Mutating a minibinder against a Micromonospora nucleoside 2-deoxyribosyltransferase

The site on this Micromonospora nucleoside 2-deoxyribosyltransferase posed a problem of mixed chemistry. Its helices displayed leucine, valine, alanine and tyrosine side chains next to arginines, a glutamate and a histidine. A binder had to cover the greasy patches while leaving the charged and polar groups in contact with water or a suitable partner. All structures and binding effects here were computed and would need experiments to confirm them.

Target sequence: MTTRLTITLCGSLTRAGRDLTRVHRALALAGHLVHAPTPPLPGEPTPTPEQYANLVLRHHAAIRRSDLVIAICPDGEPGDATRSEMAYAQLVGRHTRWAYDIDALLVDIAAGRLDQTEVPA

Starting binder, 67 residues: MKKFIEALKENKVIREELKKPKPDRKKLAKAVKEIEDKMDPNDAQSIAKGLILLGKNLGKILEEAIK

Modelled complex:
């Protein structure tokens, strides 16, 4: 049985961008509705304060709409933004999962094993 | 109208729950949502700053509650 979820991904575009893309695509191919950080294009100017605020608001709104929020942290050292977003997810009562072994997560996605999410302490 | 950060800091329910050894997450979530629902959605920068600060403070609180 495959349950389709609404999922938000958190993670550092600088340090985990490749893995964010890998997980995003795997989740989408498995039929999930996915929100993930939007990587800048090469040479793209730094977002203005208003543009940055739009990204923050969009991301937090996605968290509130999610069944599951997954932090992609292959190096085991999440940034302040990822920690803040995961804490917000826990506050608003969403299921959360920290992914350190990305290959293992990709296997779980392909096998439909995301219905069993970790409950934060 | 107050900024989101100021509304969070001044909220009595949030302040009282944050003093407890184990804050009631559901009470905090309700109080935060009530403030969020009153914000002007066009004041994106103020809301974004407040959400970032809220998450940072919640991380500290959750760490203390787990210890």
């Amino acid at each position: 049985m495959t349950t389709r979820l609404t999922i938000t991904l958190c993670g550092s575009l600088t340090r985990a961008g490749r893995d964010l893309t890998r997980v995003h695509r795997a989740l989408a191919l498995a039929g999930h509705l996915v929100h993930a950080p939007t990587p800048p294009l090469p040479g793209e100017p730094t977002p203005t304060p208003e543009q940055y605020a739009n990204l923050v608001l969009r991301h937090h709104a996605a968290i509130r709409r999610s069944d599951l929020v997954i932090a992609i942290c292959p190096d085991g050292e999440p940034g302040d933004a990822t920690r803040s977003e995961m804490a917000y997810a826990q506050l608003v009562g969403r299921h959360t999962r920290w992914a350190y072994d990305i290959d293992a997560l990709l296997v779980d996605i392909a096998a439909g094993r995301l219905d069993q999410t970790e409950v934060p302490a | 109208m107050k900024k989101f950060i100021e509304a969070l800091k001044e909220n009595k329910v949030i302040r009282e729950e944050l003093k407890k050894p184990k804050p009631d997450r559901k009470k905090l979530a309700k109080a935060v949502k009530e403030i969020e629902d009153k914000m002007d959605p066009n004041d994106a920068q103020s809301i974004a700053k407040g959400l970032i600060l809220l998450g940072k403070n919640l991380g500290k609180i959750l760490e203390e509650a787990i210890k």

The starting binder used its third and fourth helices. From the third, R25, A29 and V32 gathered around target L91, while K33 and E36 met target R64. From the fourth, Q45, I47, A48, L51 and I52 lay along the target helix running from P49 to H60, and L54 and L58 reached target Y88 and L91, respectively. Each candidate carried one binder mutation and was compared with the parent, the best design up to that point. A mutation was carried forward only if it improved the prediction.

Candidate 1. The predicted effect of A29G on binding was strongly detrimental. In the parent, this alanine's methyl group rested against target L91; with glycine, the binder could not be placed reliably on the target. Glycine removes that methyl and makes a helix more flexible, so the cost may have come from both packing and backbone stability.

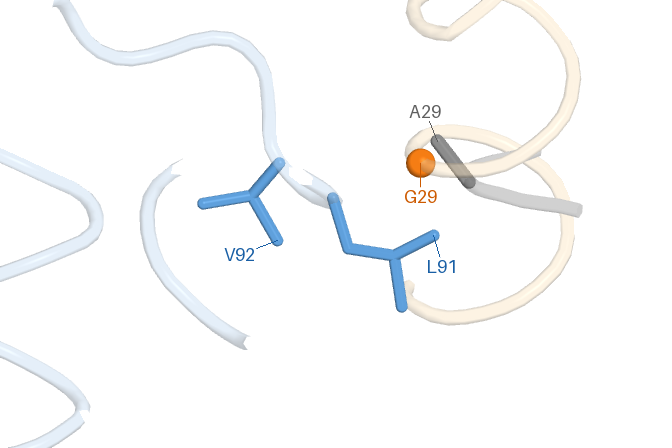
A29G is shown near target L91 and V92, with the old side chain in gray, the new one in orange and the target's residues in blue. Throughout, dashed lines are the polar contacts of just the one model drawn; some don't hold up in repeat predictions, and the text doesn't count them.

Candidate 2. Following V32E, the target was predicted to be bound far worse than by the parent. The valine had been part of the nonpolar cover over target L91, and the mutant gave no dependable model of the complex. A carboxylate pays heavily for leaving water, and a leucine can offer it nothing in return, which was a plausible source of the loss.

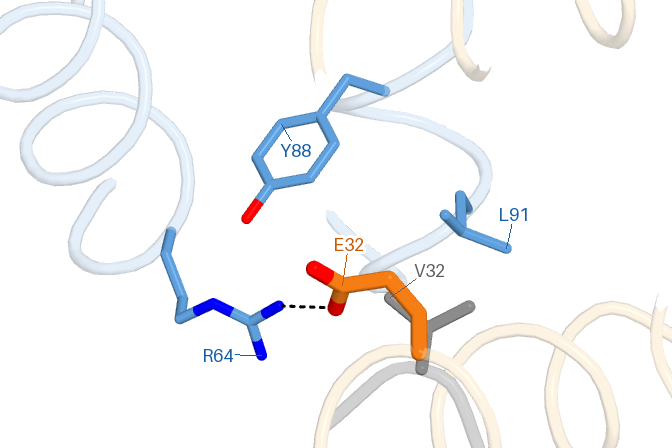
V32E is shown with target R64, Y88 and L91.

Candidate 3. With R25K, the modelled binder held the target much less firmly. Arginine had lain against target L91, whereas lysine only grazed Q90 and L91. Binder L54 gained contact with L91, but A29 lost it, and the hydrogen bond from binder Q45 to target E50 disappeared. Keeping the positive charge was not enough, and the distant changes suggested that the binder had settled differently.

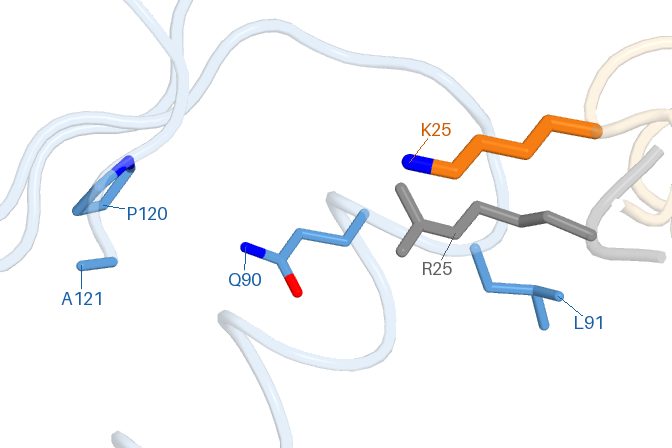
R25K is shown beside target Q90, L91, P120 and A121.

Candidate 4. V32I had a strongly unfavorable effect on predicted binding. Isoleucine touched target L91 just as valine had, and binder L54 picked up contact there too, but binder A29 moved from L91 to target V92. The extra carbon may have nudged the third helix out of a close fit, although the contacts hardly accounted for so large a loss.

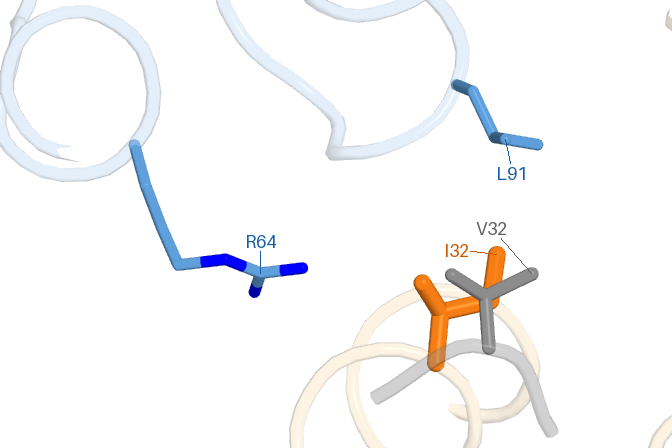
V32I is shown next to target R64 and L91.

Candidate 5. After K33E, the target was expected to be bound much more weakly than by the parent. The lysine had rested against target R64, and with glutamate the binder's position became uncertain. A negative charge beside an arginine looks attractive on paper, but binder E36 already paired with R64. A second carboxylate one turn away may have repelled E36, or the lysine's longer hydrocarbon stem may have been missed.

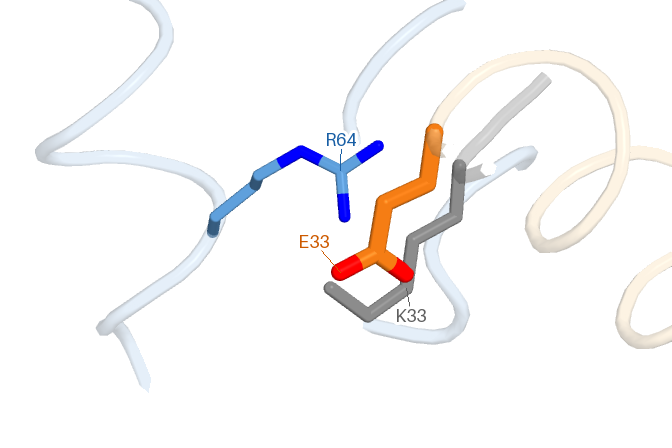
K33E is shown with target R64.

Candidate 6. With G55F, the binder was computed to grip the target far less firmly. The glycine, in the fourth helix, had made only glancing contact with target S84 and A87, and phenylalanine yielded no trustworthy binding arrangement. Sparse contact can look like a cavity waiting to be filled, but here it probably marked helices approaching too closely to admit a ring.

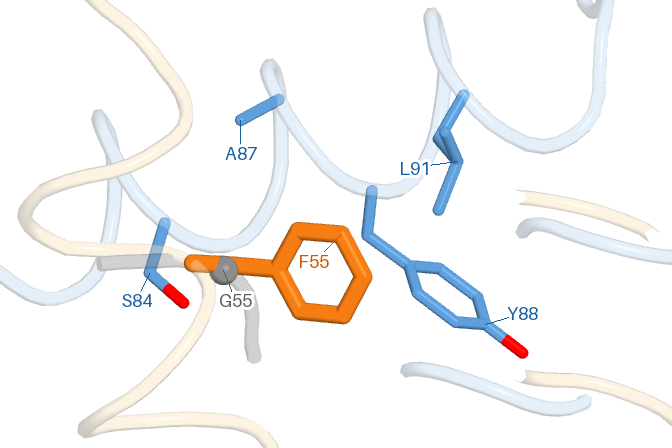
G55F is shown among target S84, A87, Y88 and L91.

Candidate 7. The modelled effect of E36Q on binding was severely detrimental. Glutamate had formed a salt bridge with target R64 and a hydrogen bond to target Y88, while glutamine kept no lasting hold on the target. Binder V32 also lost L91 and L54 lost Y88, although R25 reached target G93. Because the two side chains are nearly the same size, the result pointed to the carboxylate as an anchor.

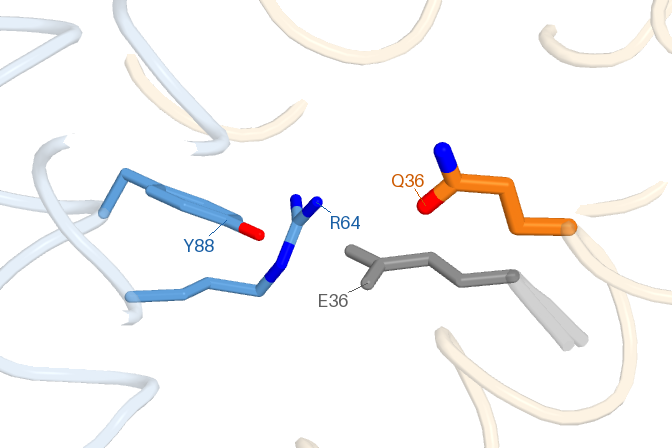
E36Q is shown facing target R64 and Y88.

Candidate 8. Following G55Y, the target was predicted to be held far more weakly than by the parent. Where glycine had skimmed target S84 and A87, tyrosine left the complex without a credible model. Its hydroxyl could in principle bond to a nearby polar group, but the ring probably met the same shortage of space as phenylalanine.

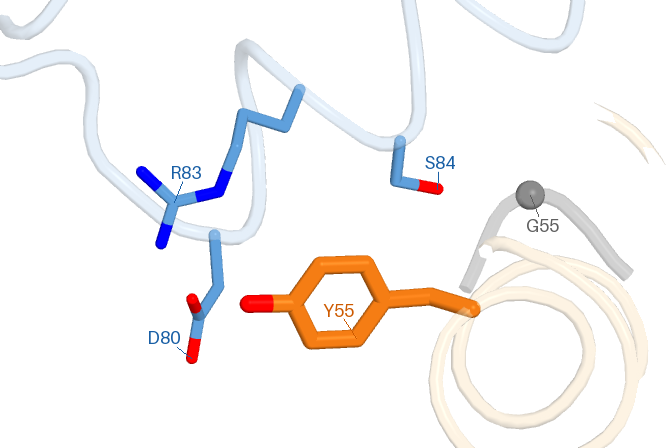
G55Y, laid onto the parent's pose, is shown with target D80, R83 and S84.

Candidate 9. With A29P, the binder's predicted hold on the target was much weaker. Alanine's contact with target L91 gave way to one with V92 and a backbone hydrogen bond to target R64. Binder V32 also reached V92, while R25 lost L91 and Q45 lost its hydrogen bond to target E50. Proline lacks the amide hydrogen that a helix needs, so the new contacts likely reflected a distorted or displaced helix.

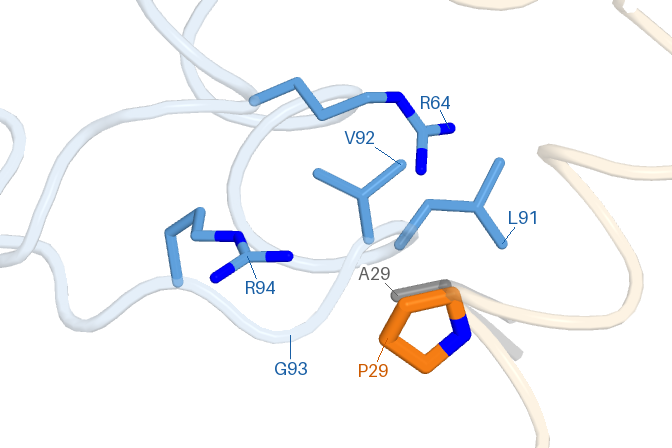
A29P is shown near target R64, L91, V92, G93 and R94, with the old binder laid onto the new pose.

Candidate 10. G55M was strongly detrimental to computed binding. Glycine's light touch on target S84 and A87 was again replaced by a complex that could not be modelled with any assurance. Methionine is unbranched and can bend around obstacles, so its agreement with the two aromatic residues suggested that bulk itself was the difficulty.

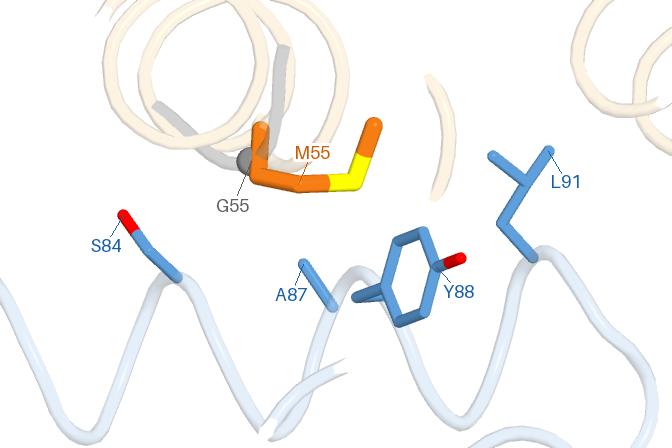
G55M is shown with target S84, A87, Y88 and L91.

Candidate 11. After L54S, the target was expected to be bound far worse than by the parent. The leucine had leaned on target Y88, and no convincing placement emerged with serine. Small and polar, serine covers little of an aromatic ring and is less suited to a helix, so it may have weakened the binder's own structure along with the interface.

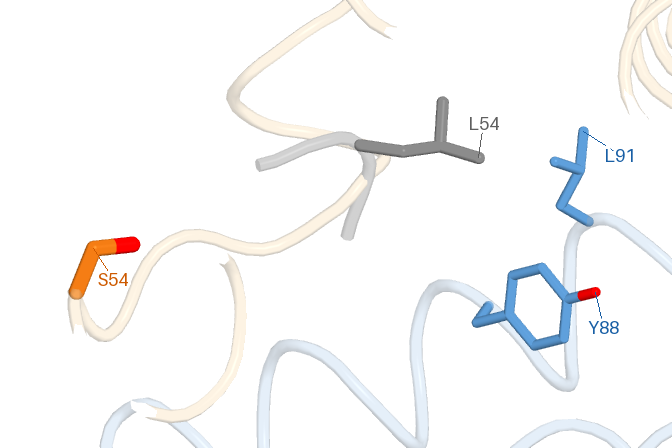
L54S, laid onto the parent's pose, is shown near target Y88 and L91.

Candidate 12. With L58D, the modelled binder held the target far less tightly. This leucine had met target L91 from the fourth helix, and the aspartate version had no well-defined position on the target. As with V32E, the likely problem was a charge placed where hydrocarbon had covered hydrocarbon. The starting design was still the parent.

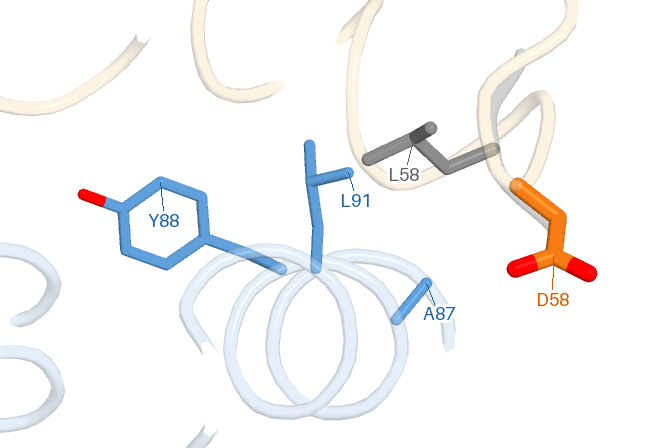
L58D is shown beside target A87, Y88 and L91.

Candidate 13. The predicted effect of R25L on binding was strongly favorable. Leucine only brushed target Q90 and L91, where arginine had lain against L91, so direct contact did not explain the gain. Elsewhere, binder L28 joined the group around L91, L54 switched from target Y88 to L91, and binder E63 formed a salt bridge with target R83. Lysine had touched just as lightly with the opposite result, so an uncharged side chain may have let the helices settle better around this greasy patch. The candidate became the parent.

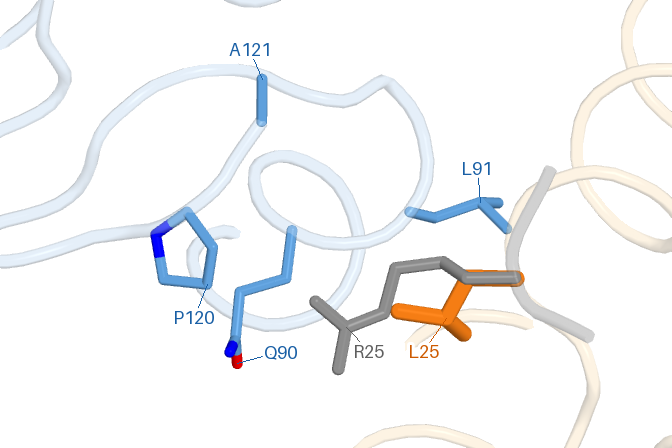
R25L is shown with target Q90, L91, P120 and A121.

Candidate 14. Following E36Y, the target was predicted to be bound much worse than by the new parent. Glutamate had engaged target R64 and Y88, and tyrosine produced no reliable complex. An aromatic ring can stack against arginine, but it cannot form a salt bridge. Together with E36Q, this suggested that the position needed its negative charge.

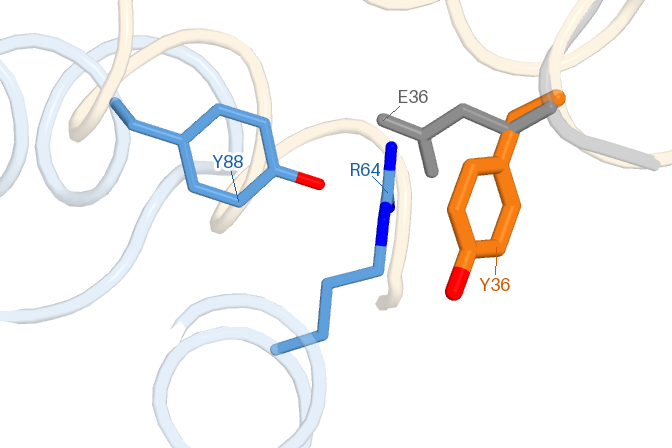
E36Y, laid onto the parent's pose, is shown near target R64 and Y88.

Candidate 15. With V32I, now added to the parent carrying R25L, the binder was again computed to hold the target much less firmly. Both valine and isoleucine contacted target L91, and no other contacts changed to explain the loss. The same result in two backgrounds nevertheless suggested little tolerance for extra volume here.

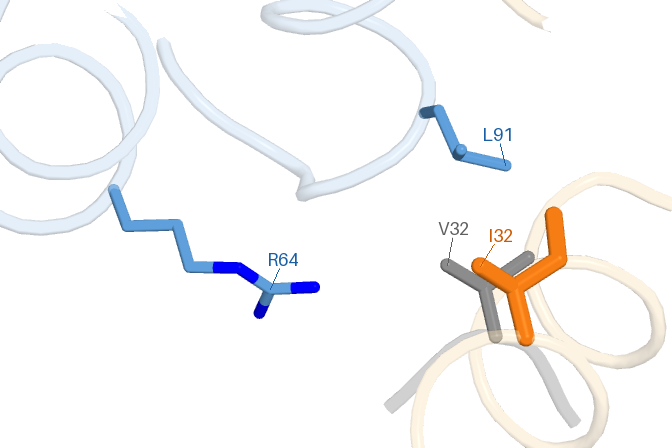
V32I is shown with target R64 and L91.

Candidate 16. The effect of I47R on predicted binding was favorable. Arginine lay against target L57 as isoleucine had, and binder A48 added contact with L57, while the hydrogen bond from binder E36 to target Y88 was lost. Arginine's stem can cover a leucine while its tip stays in water, which may have suited a partly exposed position. No new salt bridge appeared. This candidate, carrying R25L/I47R, became the parent.

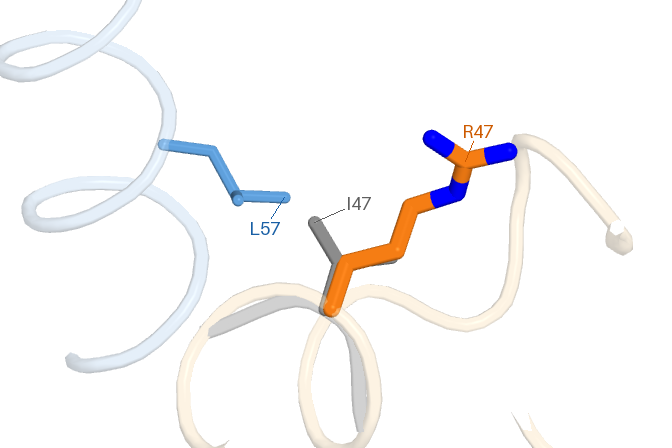
I47R is shown against target L57.

Candidate 17. After I52V, the target was expected to be bound about as well as by the parent. The shorter side chain lost contact with target V56, but the backbone hydrogen bond to target S84 survived, and binder E63 gained packing against target R83. Either the V56 contact contributed little or the adjustment offset its loss. The parent kept I52.

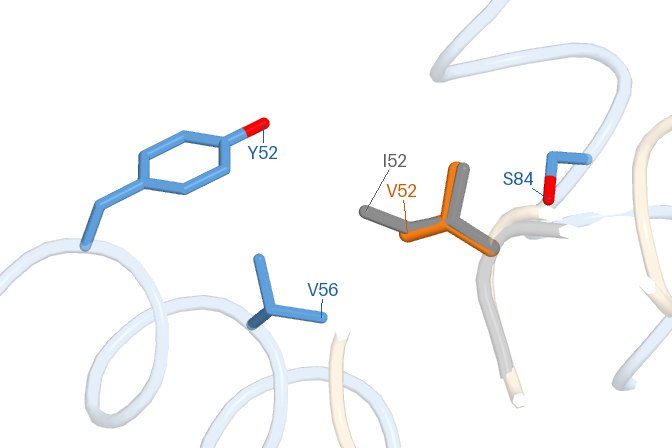
Binder mutation I52V is shown with target Y52, V56 and S84.

Candidate 18. With K56R, the modelled binder held the target about as firmly as before. Lysine and arginine both made only marginal contact with target S84, and nothing changed elsewhere. One long, positive side chain seemed to serve as well as the other at this lightly engaged position, and the parent kept K56.

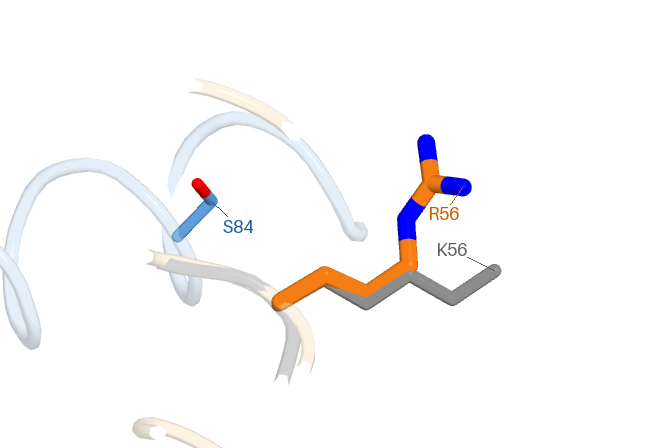
Binder mutation K56R is shown near target S84.

Candidate 19. The predicted effect of R47N on binding was roughly neutral. Asparagine retained the contact with target L57. Binder L25 reached target A121, V32 regained L91, and E36 recovered its hydrogen bond to Y88, yet these additions brought no clear advantage. Since a short, neutral amide matched arginine, the earlier gain over isoleucine probably owed more to polarity than to charge or length. The parent kept R47.

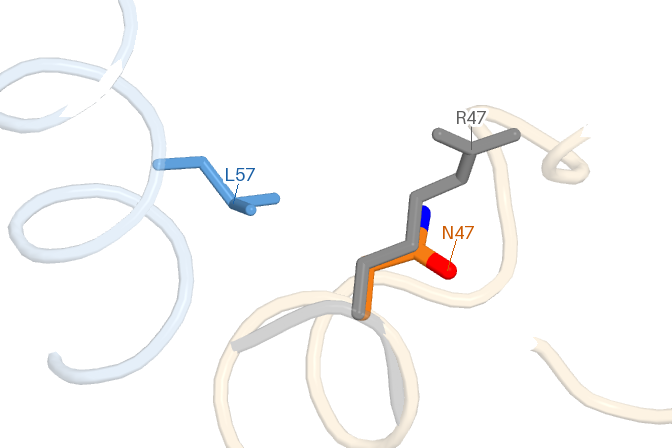
R47N is shown against target L57.

The best design overall was candidate 16, carrying R25L/I47R. It was predicted to bind far better than the starting design, and its interface was modelled with confidence.

Final binder: MKKFIEALKENKVIREELKKPKPDLKKLAKAVKEIEDKMDPNDAQSRAKGLILLGKNLGKILEEAIK

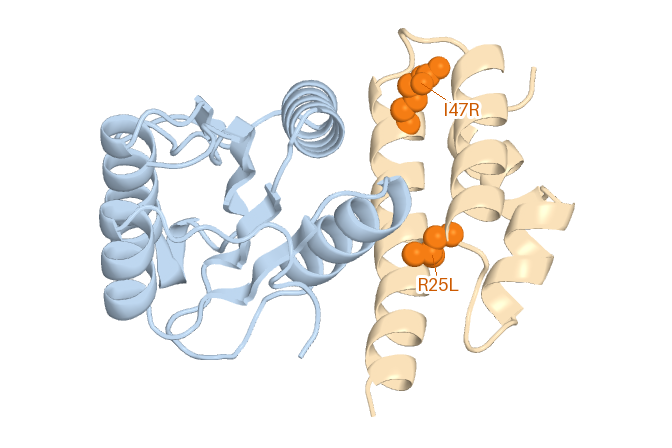
The whole final complex is shown with the target in pale blue, the binder in pale orange and the side chains that differ from the start as orange spheres.

The predictions favored a close-fitting nonpolar cover around target L91, supplied in the final design by binder L28, A29, L54 and L58, with L25 and L62 against neighboring Q90. Leucine was preferred to either basic residue at binder position 25. Alanine at 29 and valine at 32 were preferred to every replacement tried, although V32 had no firm target contact in the final model.

Beside that patch, the predictions favored glutamate at binder position 36 to pair with target R64. The salt bridge persisted in the final design, whereas the hydrogen bond to Y88 appeared dispensable. Binder E63 with target R83, Q45 with target E50, and A48 and L51 along the target helix also carried the modelled interface, but were never mutated. Position 47 favored a polar side chain able to touch target L57, either arginine or asparagine. Position 52 accepted isoleucine or valine, and position 56 lysine or arginine.

The models argued against bulky replacements for binder G55, glycine or proline at 29, isoleucine at 32, serine at 54, and acidic residues at 32, 33 or 58. Overall, they favored intact helices, snug hydrocarbon packing around target L91, and a carboxylate placed precisely against target R64.